Mutating an antibody Fv against ribose 5-phosphate isomerase B

The target is ribose 5-phosphate isomerase B: MIYIGADHAGYNLKEELKKHLKELGYDFEDLGNKESEPQDDYPDFALKVAQKATETREKGIVICGTGIGSCIVANKVRGARAAAVWDEFTAIQSREHNDANILCLGGRVLDAGTAKKIVRLWLETKFSGEERHLRRIRKIKEIEK

The starting Fv, numbered sequentially along each chain, is: VH: QVQLQESGPGLVKPSETLSLTCTVSGFSVRSYNLHWVRQAPGKGLEWLGVIRYTGVLKYNTPFTSRLTISVDTSKNQFSLKLSSVTAADTAVYYCARDTSLSFDHWGQGTLVTVSS VL: EIVLTQSPDFQSVTPKEKVTITCRASQSVGYGLHWYQQKPDQSPKLLIKHINMLQSGIPSRFSGSGSGTDFTLTINSLEAEDAATYYCQQSDEYPYTFGQGTKLEIK

Predicted structure:
């Protein structure tokens, strides 16, 4: 199960990515906004996605204008490790090194083709499990105490 | 330690079905994308298909009507069936594990000869 | 489907020399270009994924570069153990495809 959300700046990209997730065989739940509402606020959707993903130990995808704001909000949720990703390299590294569970994308930055490649790669990259990365993740968890 | 090992008959008659099994250890077949790749004697590598950890199958175009890839989670195995074989299907067959869309671990390979 | 064309098909090389192998794709493959080494009677081994990401346990004399359709595997100061066939592979779209291979021999 993948939880996905976007504000108005990410709405069109979210709808394209939902089609892509279905083609790839991923189950997903759209946590809103389910229509393009120009006055909506990205924190509302970033919070919902991060809370649901962490509570269920699943992954989330949040899209706003640049991905930066949604990443900030998601990282306020205990147990979320949100990454703002803009290319294939950052998609891989956020998974292999950081065990990121929330993917944050910029709807005004990324075209649909690039975003689709990022999402596929991010979902299909495993955490490396190396001790140096586990140690750093433990330090992140200590911050949340 | 991650290991993959192919097994099955080394000789198959023309028009029959080639059947191979990949037994894995050090990871679950449910957790990774799993591929079959072959190499005809003296030739290069040819990708046959994948079963993705979501259950989605993709086959290389020439094999779409003949190839079946499946998973047995209880035995931690995945399998290849290639029907209606000819001499052109003689090759070393490899199973391989995929993370980040690249093949990080391979089986040792098994030669299958199609002989009339 | 995406055709990968390697150059050269074969190269005989003196130890300690720099070796360059190229891979050209028939269309852009983004970051989805990987390199494998296959020694005689062995299965392929992943050297470099996503153009330039060197795999754990692979000597630092191996490096990858390129973008778009043109990619390069470089071996700085070739060792005798590097005699093998090298393949590029793309994962940008199905079906996945390999280059035809480049065989390196030691003089």
């Amino acid at each position: 199960m993948i939880y996905i959300g976007a504000d108005h700046a990410g709405y069109n990209l979210k709808e394209e990515l939902k089609k892509h997730l279905k083609e790839l065989g991923y189950d997903f739940e759209d946590l809103g906004n389910k229509e393009s509402e120009p006055q909506d606020d990205y924190p509302d959707f970033a919070l919902k996605v991060a809370q649901k993903a962490t509570e269920t130990r699943e992954k989330g995808i949040v899209i706003c204008g640049t991905g930066i704001g949604s990443c900030i909000v998601a990282n306020k949720v205990r147990g979320a490790r949100a990454a703002a990703v803009w290319d294939e390299f950052t998609a891989i590294q956020s998974r292999e090194h950081n065990d990121a569970n929330i993917l944050c994308l910029g709807g005004r930055v990324l075209d649909a083709g690039t975003a689709k490649k990022i999402v596929r790669l991010w979902l299909e990259t495993k955490f490396s499990g190396e001790e140096r990365h586990l140690r750093r993740i433990r330090k992140i968890k200590e911050i949340e105490k | 330690q991650v290991q993959l090992q192919e097994s099955g008959p080394g000789l198959v008659k023309p028009s029959e079905t080639l059947s191979l099994t990949c037994t894995v250890s050090g990871f679950s077949v449910r957790s990774y994308n799993l591929h079959w790749v072959r190499q005809a004697p003296g030739k290069g590598l040819e990708w046959l298909g994948v079963i993705r950890y979501t259950g989605v199958l993709k086959y290389n175009t020439p094999f779409t009507s003949r190839l079946t890839i499946s998973v047995d989670t209880s035995k931690n195995q995945f399998s290849l069936k290639l029907s209606s074989v000819t001499a052109a299907d003689t090759a070393v067959y490899y199973c391989a594990r995929d993370t980040s869309l690249s093949f990080d671990h391979w089986g040792q390979g098994t030669l299958v000869t199609v002989s009339s | 489907e995406i055709v990968l064309t390697q150059s050269p098909d074969f190269q005989s090389v003196t130890p300690k020399e720099k070796v360059t192998i190229t891979c050209r794709a028939s269309q852009s493959v983004g970051y989805g270009l990987h390199w494998y080494q296959q020694k005689p009677d062995q299965s392929p081994k992943l050297l470099i994924k996503h153009i330039n990401m060197l795999q754990s346990g692979i000597p630092s004399r191996f490096s990858g570069s390129g973008s778009g359709t043109d990619f390069t595997l470089t071996i700085n100061s070739l060792e005798a153990e590097d005699a093998a066939t090298y393949y590029c592979q793309q994962s940008d779209e199905y079906p996945y495809t390999f280059g035809q291979g480049t065989k390196l021999e030691i003089k």

Every structure and effect reported here comes from a computed prediction, not from measurement.

Step 1 is VH L101->N / VL K49->N. The leucine lies against target R120, L121 and E124, and the framework lysine forms a salt bridge with target E96. One would expect this variant to bind far more weakly than the start, which remains the working design. It cannot be placed reliably on the target. Losing the hydrophobic contact, the charge pair or both may be responsible.

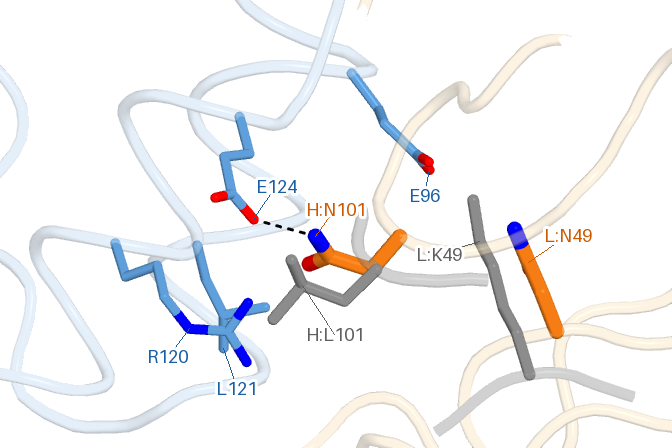
VH L101->N / VL K49->N near target E96, R120, L121 and E124, with old side chains gray, new ones orange and target residues blue. Only one of the repeated predictions is pictured each time, with dashes for its possible hydrogen bonds; the text counts only contacts that most of the models share.

Step 2 is VH T99->L / VH S100->V. The threonine hydrogen-bonds to the target K126 backbone, while the serine touches target T125 and bonds backbone to backbone with E124. In the prediction, this looks like a much worse binder than the working design. No dependable binding geometry emerges, so a poor fit of the larger, nonpolar side chains is only a guess.

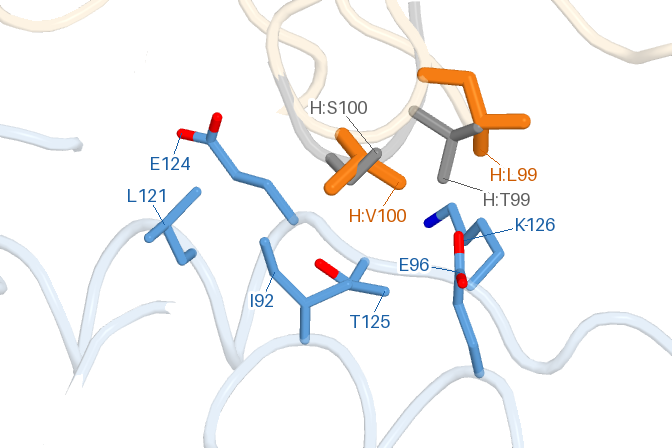
VH T99->L / VH S100->V near target E124, T125 and K126.

Step 3 is VL D92->Q, at an aspartate salt-bridged to target K117. Predicted binding underperforms that of the working design. Glutamine only grazes the lysine, suggesting that the negative charge matters.

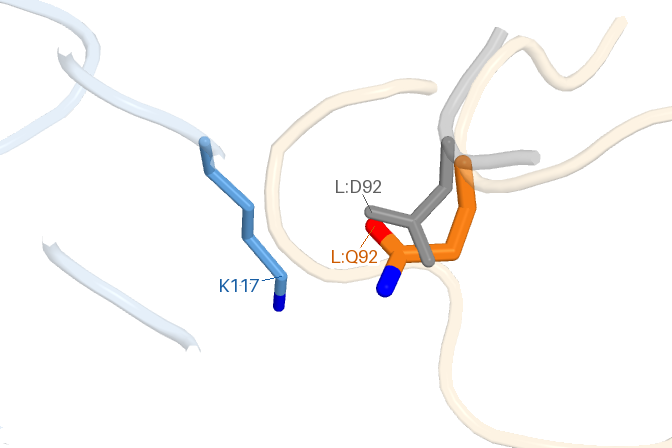
VL D92->Q beside target K117.

Step 4 is VH N33->K / VL M53->V / VL S91->Q. The asparagine hydrogen-bonds to target E124, the methionine covers target F89 and I92, and the serine brushes target R120. One would expect weaker binding than with the working design. The lysine pairs with E124 and the glutamine backbone bonds to R120, but valine holds no lasting contact. The Fv also shifts, and VH Y53 leaves target Y26. These losses may outweigh the new bonds.

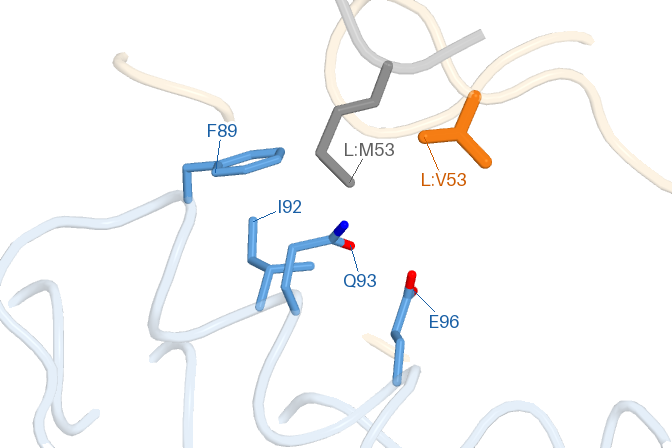
VL M53->V near target F89, I92, Q93 and E96.

Step 5 is VH N33->D, changing only the asparagine that bonds to target E124. As modelled, this looks like a better binder, and it becomes the working design. The aspartate puts a like charge beside E124, which does not explain the gain. Rearrangement elsewhere might: VH R52, VH S100 and VL Y31 gain hydrogen bonds to target Y26, K126 and E88 respectively, although other bonds to the target backbone disappear.

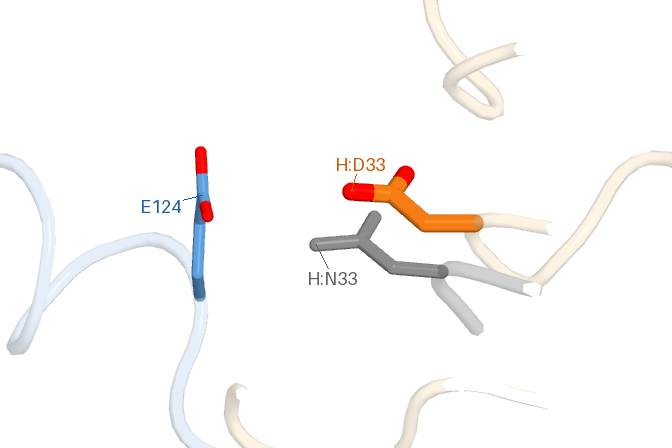
VH N33->D beside target E124.

Step 6 is VL Y31->I. The tyrosine rests on target E88, F89 and I92, and its backbone bonds to E88. Computed binding falls far below that of the working design. Isoleucine touches only E88, and VH S100 loses its bond to target K126 as other bonds return. In this background, the ring's wider coverage probably helps.

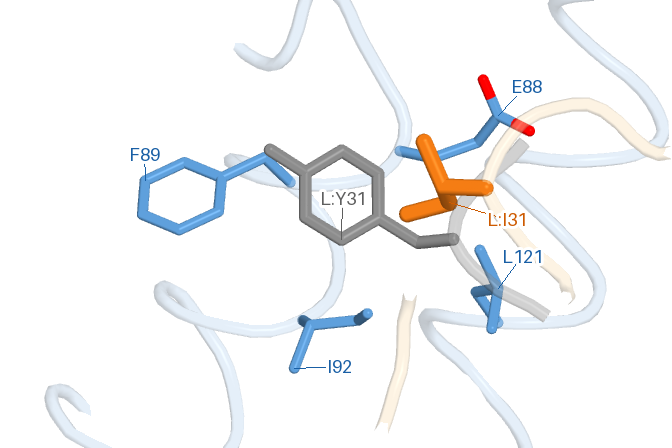
VL Y31->I near target E88, F89 and I92.

Step 7 is VL Y31->F / VL Y96->W. The first tyrosine contacts target E88, F89 and I92, and the second hydrogen-bonds to target R120. One would expect this pair to bind less tightly than the working design. Phenylalanine reaches only E88, tryptophan scarcely meets R120, and VH contacts around target L24 to Y26 thin out. The missing bond to R120 is one plausible cause.

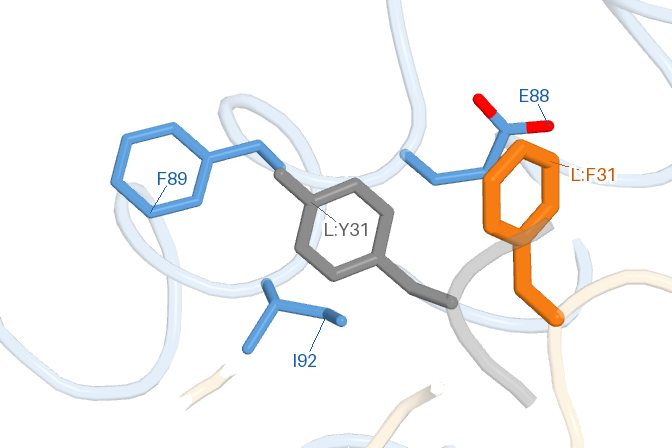
VL Y31->F near target E88, F89 and I92.

Step 8 is VL Y31->F / VL S91->R. The tyrosine sits on target E88, F89 and I92, and the serine backbone now bonds to target R120. The modelled variant looks like a far poorer binder than the working design. Phenylalanine keeps the tyrosine's contacts here, while the new arginine lies close to R120. Repulsion is the likelier cause, though it is not isolated.

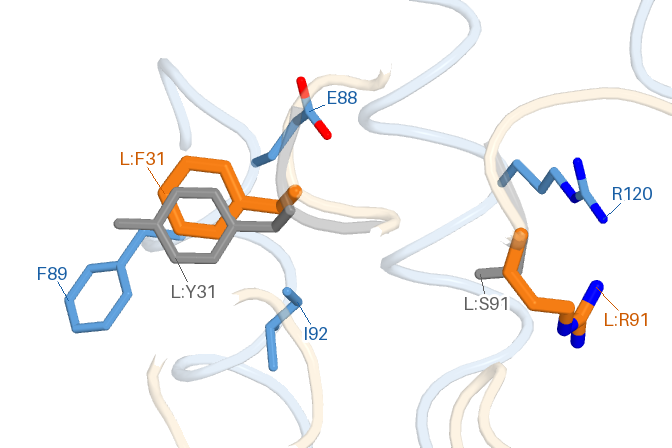
VL Y31->F / VL S91->R near target E88, F89, I92 and R120.

Step 9 is VH S100->A. The serine touches target T125 and hydrogen-bonds to the K126 backbone. In predicted binding, the variant greatly underperforms the working design. Alanine contacts target I92 and T125 and makes a backbone bond with E124, but the K126 bond goes, and VH L101 and VL Y31 lose contacts too. The hydroxyl may steady this particular arrangement of the interface.

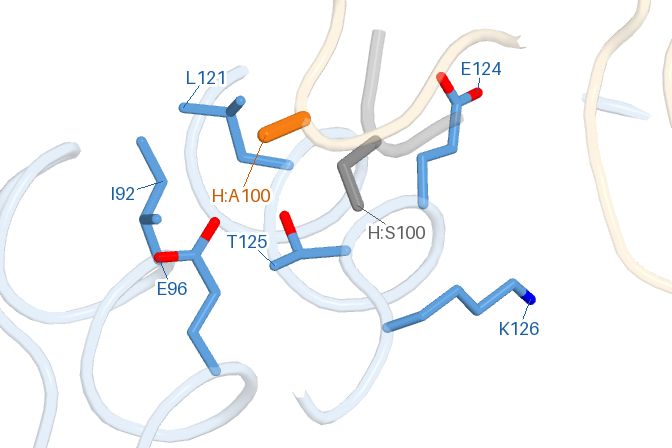
VH S100->A near target I92, E124, T125 and K126.

Step 10 is VH D33->S / VH R52->Y / VH S100->M. The aspartate lies near target E124, the arginine pairs with E124 and bonds to target L24 and Y26, and the serine meets target T125 and K126. One would expect much weaker binding than with the working design. The predicted placement is too uncertain to show contacts. Removing the arginine's polar network or crowding CDR-H3 could each contribute.

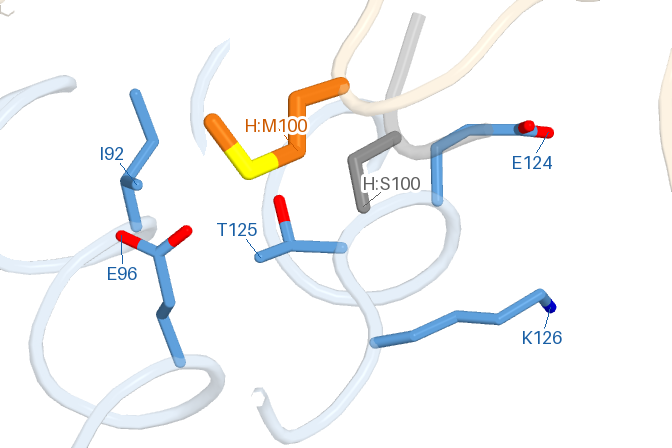
VH S100->M near target E124, T125 and K126.

Step 11 is VH Y53->K / VH T99->N / VL Y31->I. The VH tyrosine leans on and bonds to target Y26, the threonine skims target K126, and the VL tyrosine covers target E88, F89 and I92. The combination looks like a better binder in the prediction and becomes the working design. Lysine lies along Y26 and bonds to the target L123 backbone, despite the nearby positive charge of K126. Asparagine contacts K126 and bonds to its backbone, while VH S100 lets go of it. Isoleucine again touches only E88. Since it fares badly alone, the VH mutations probably supply the gain.

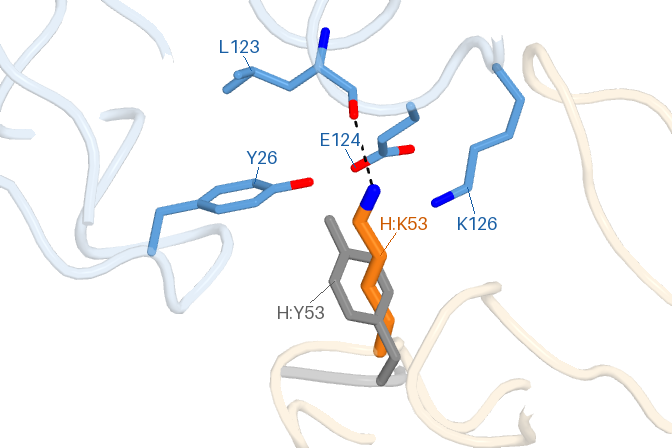
VH Y53->K near target Y26, L123, E124 and K126.

Step 12 is VH D33->N / VH S100->A. The aspartate sits beside target E124, while the serine now bonds to target T125 and the E124 backbone. The variant outperforms the working design in computed binding and replaces it. Asparagine turns a like-charge pairing into a hydrogen bond with E124, and alanine keeps the backbone bond and the packing against T125. Unlike in step 9, there is no serine bond to target K126 to lose, which may be why alanine now fits.

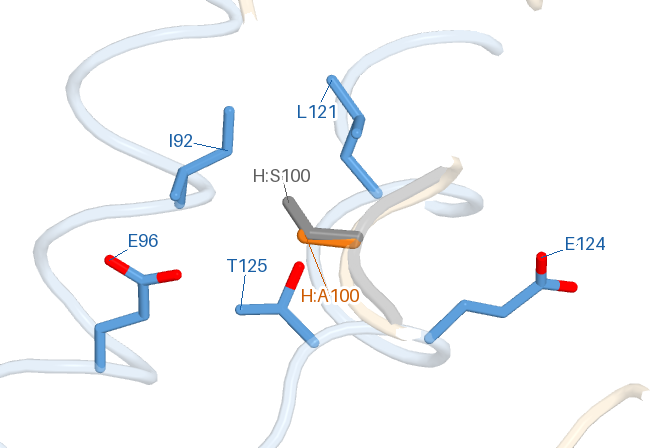
VH S100->A near target I92, L121, E124 and T125.

Step 13 is VH N99->Q, at the asparagine that touches target K126 and bonds to its backbone. One would expect weaker binding than with the working design. Glutamine keeps those contacts and also reaches target T125, but VH S31 loses its bond to K126. The extra methylene may disturb the fit around that lysine.

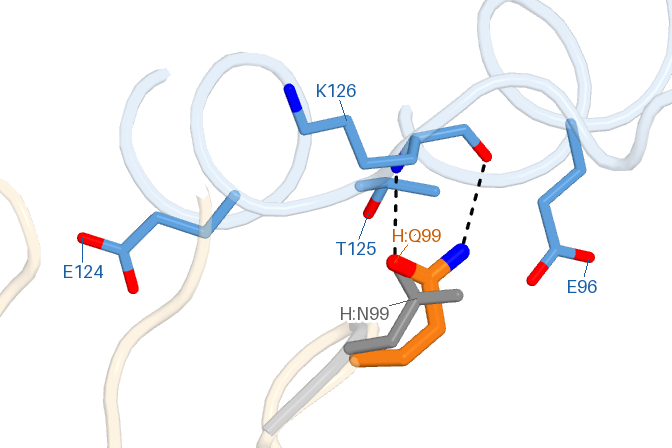
VH N99->Q near target T125 and K126.

Step 14 is VH N99->D / VH L101->Y / VL H50->Y. The asparagine holds target K126, the leucine lies on target R120, L121 and E124, and the histidine touches target I92. As computed, this looks like a much worse binder than the working design. Both tyrosines retain the old contacts, but aspartate hardly engages the target and VH A100 loses its backbone bond. Aspartate's inability to donate a side-chain hydrogen bond may matter, as may the added bulk of the rings.

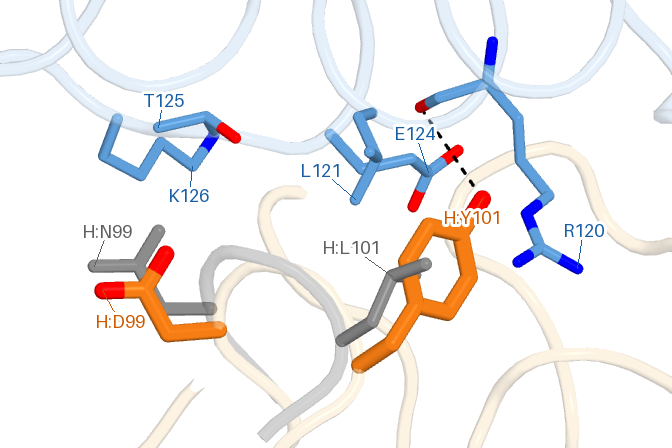
VH N99->D / VH L101->Y near target R120, L121, E124, T125 and K126.

Step 15 is VH S31->E, at a serine whose backbone bonds to target K126. Predicted binding parallels that of the working design, so the serine stays. Glutamate makes the same backbone bond, which presumably depends little on the side chain.

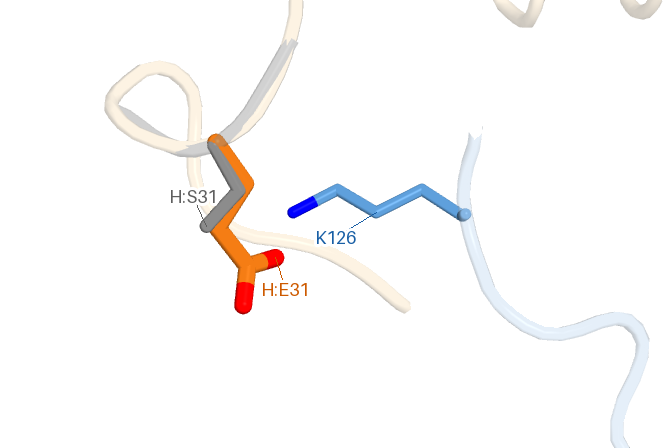
VH S31->E beside target K126.

Step 16 is VL I31->Y, at the isoleucine resting on target E88. One would expect about equally tight binding, and the working design is unchanged. Tyrosine also packs only against E88 here, without reaching target F89 or I92, which may explain why its advantage from step 6 is gone.

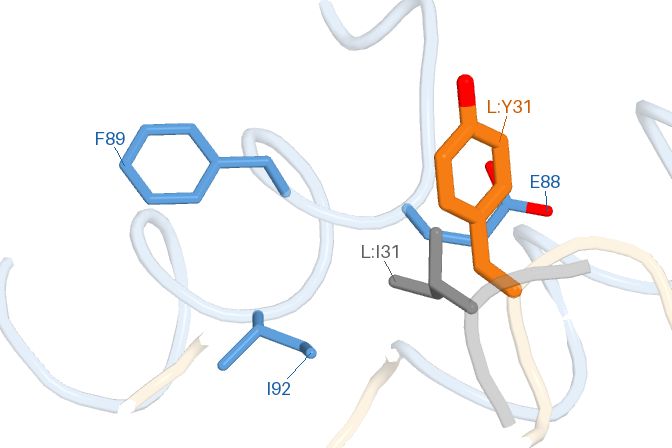
VL I31->Y near target E88, F89 and I92.

The best design is that of step 12, predicted to bind far better than the start and with a confidently modelled interface. It carries VH Y53->K / VH T99->N / VH S100->A / VL Y31->I, with VH N33 restored: VH: QVQLQESGPGLVKPSETLSLTCTVSGFSVRSYNLHWVRQAPGKGLEWLGVIRKTGVLKYNTPFTSRLTISVDTSKNQFSLKLSSVTAADTAVYYCARDNALSFDHWGQGTLVTVSS VL: EIVLTQSPDFQSVTPKEKVTITCRASQSVGIGLHWYQQKPDQSPKLLIKHINMLQSGIPSRFSGSGSGTDFTLTINSLEAEDAATYYCQQSDEYPYTFGQGTKLEIK

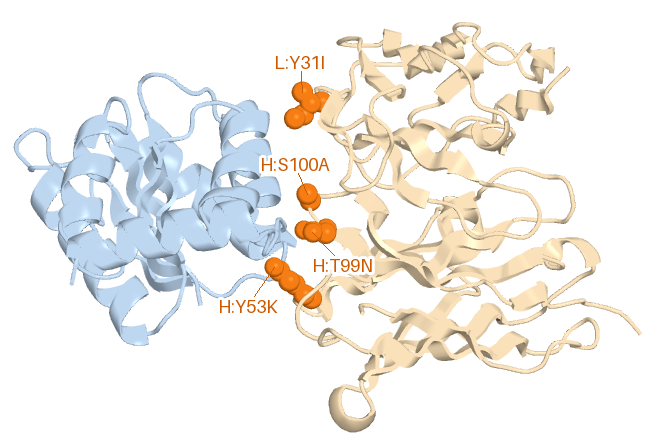
The final complex, with the target pale blue, the binder pale orange and side chains that differ from the start as orange spheres.

Against this target, the predictions favor a CDR-H3 fitted closely to the helix end and loop from R120 to K126. That means a short amide at VH 99, a small residue at VH 100 and a hydrophobic leucine at VH 101. They also favor keeping VH R52 paired with target E124, with VH N33 bonding alongside in the final setting, and VH K53 and VH T54 against the target loop from L24 to Y26.

On VL, they favor retaining the opposite charges that pair VL D92 with target K117 and VL K49 with target E96, the hydrogen bond from VL Y96 to target R120, and the long nonpolar VL M53 over target F89 and I92. Of these, only VL D92 is tested alone.

The predictions disfavor neutralizing VL D92 and lengthening VH N99, as well as combinations that put larger residues at VH 100 or arginine at VL 91. The preferences at VH 100 and VL 31 depend on the rest of the interface, so a mutation that scores poorly alone can still belong in the best combination.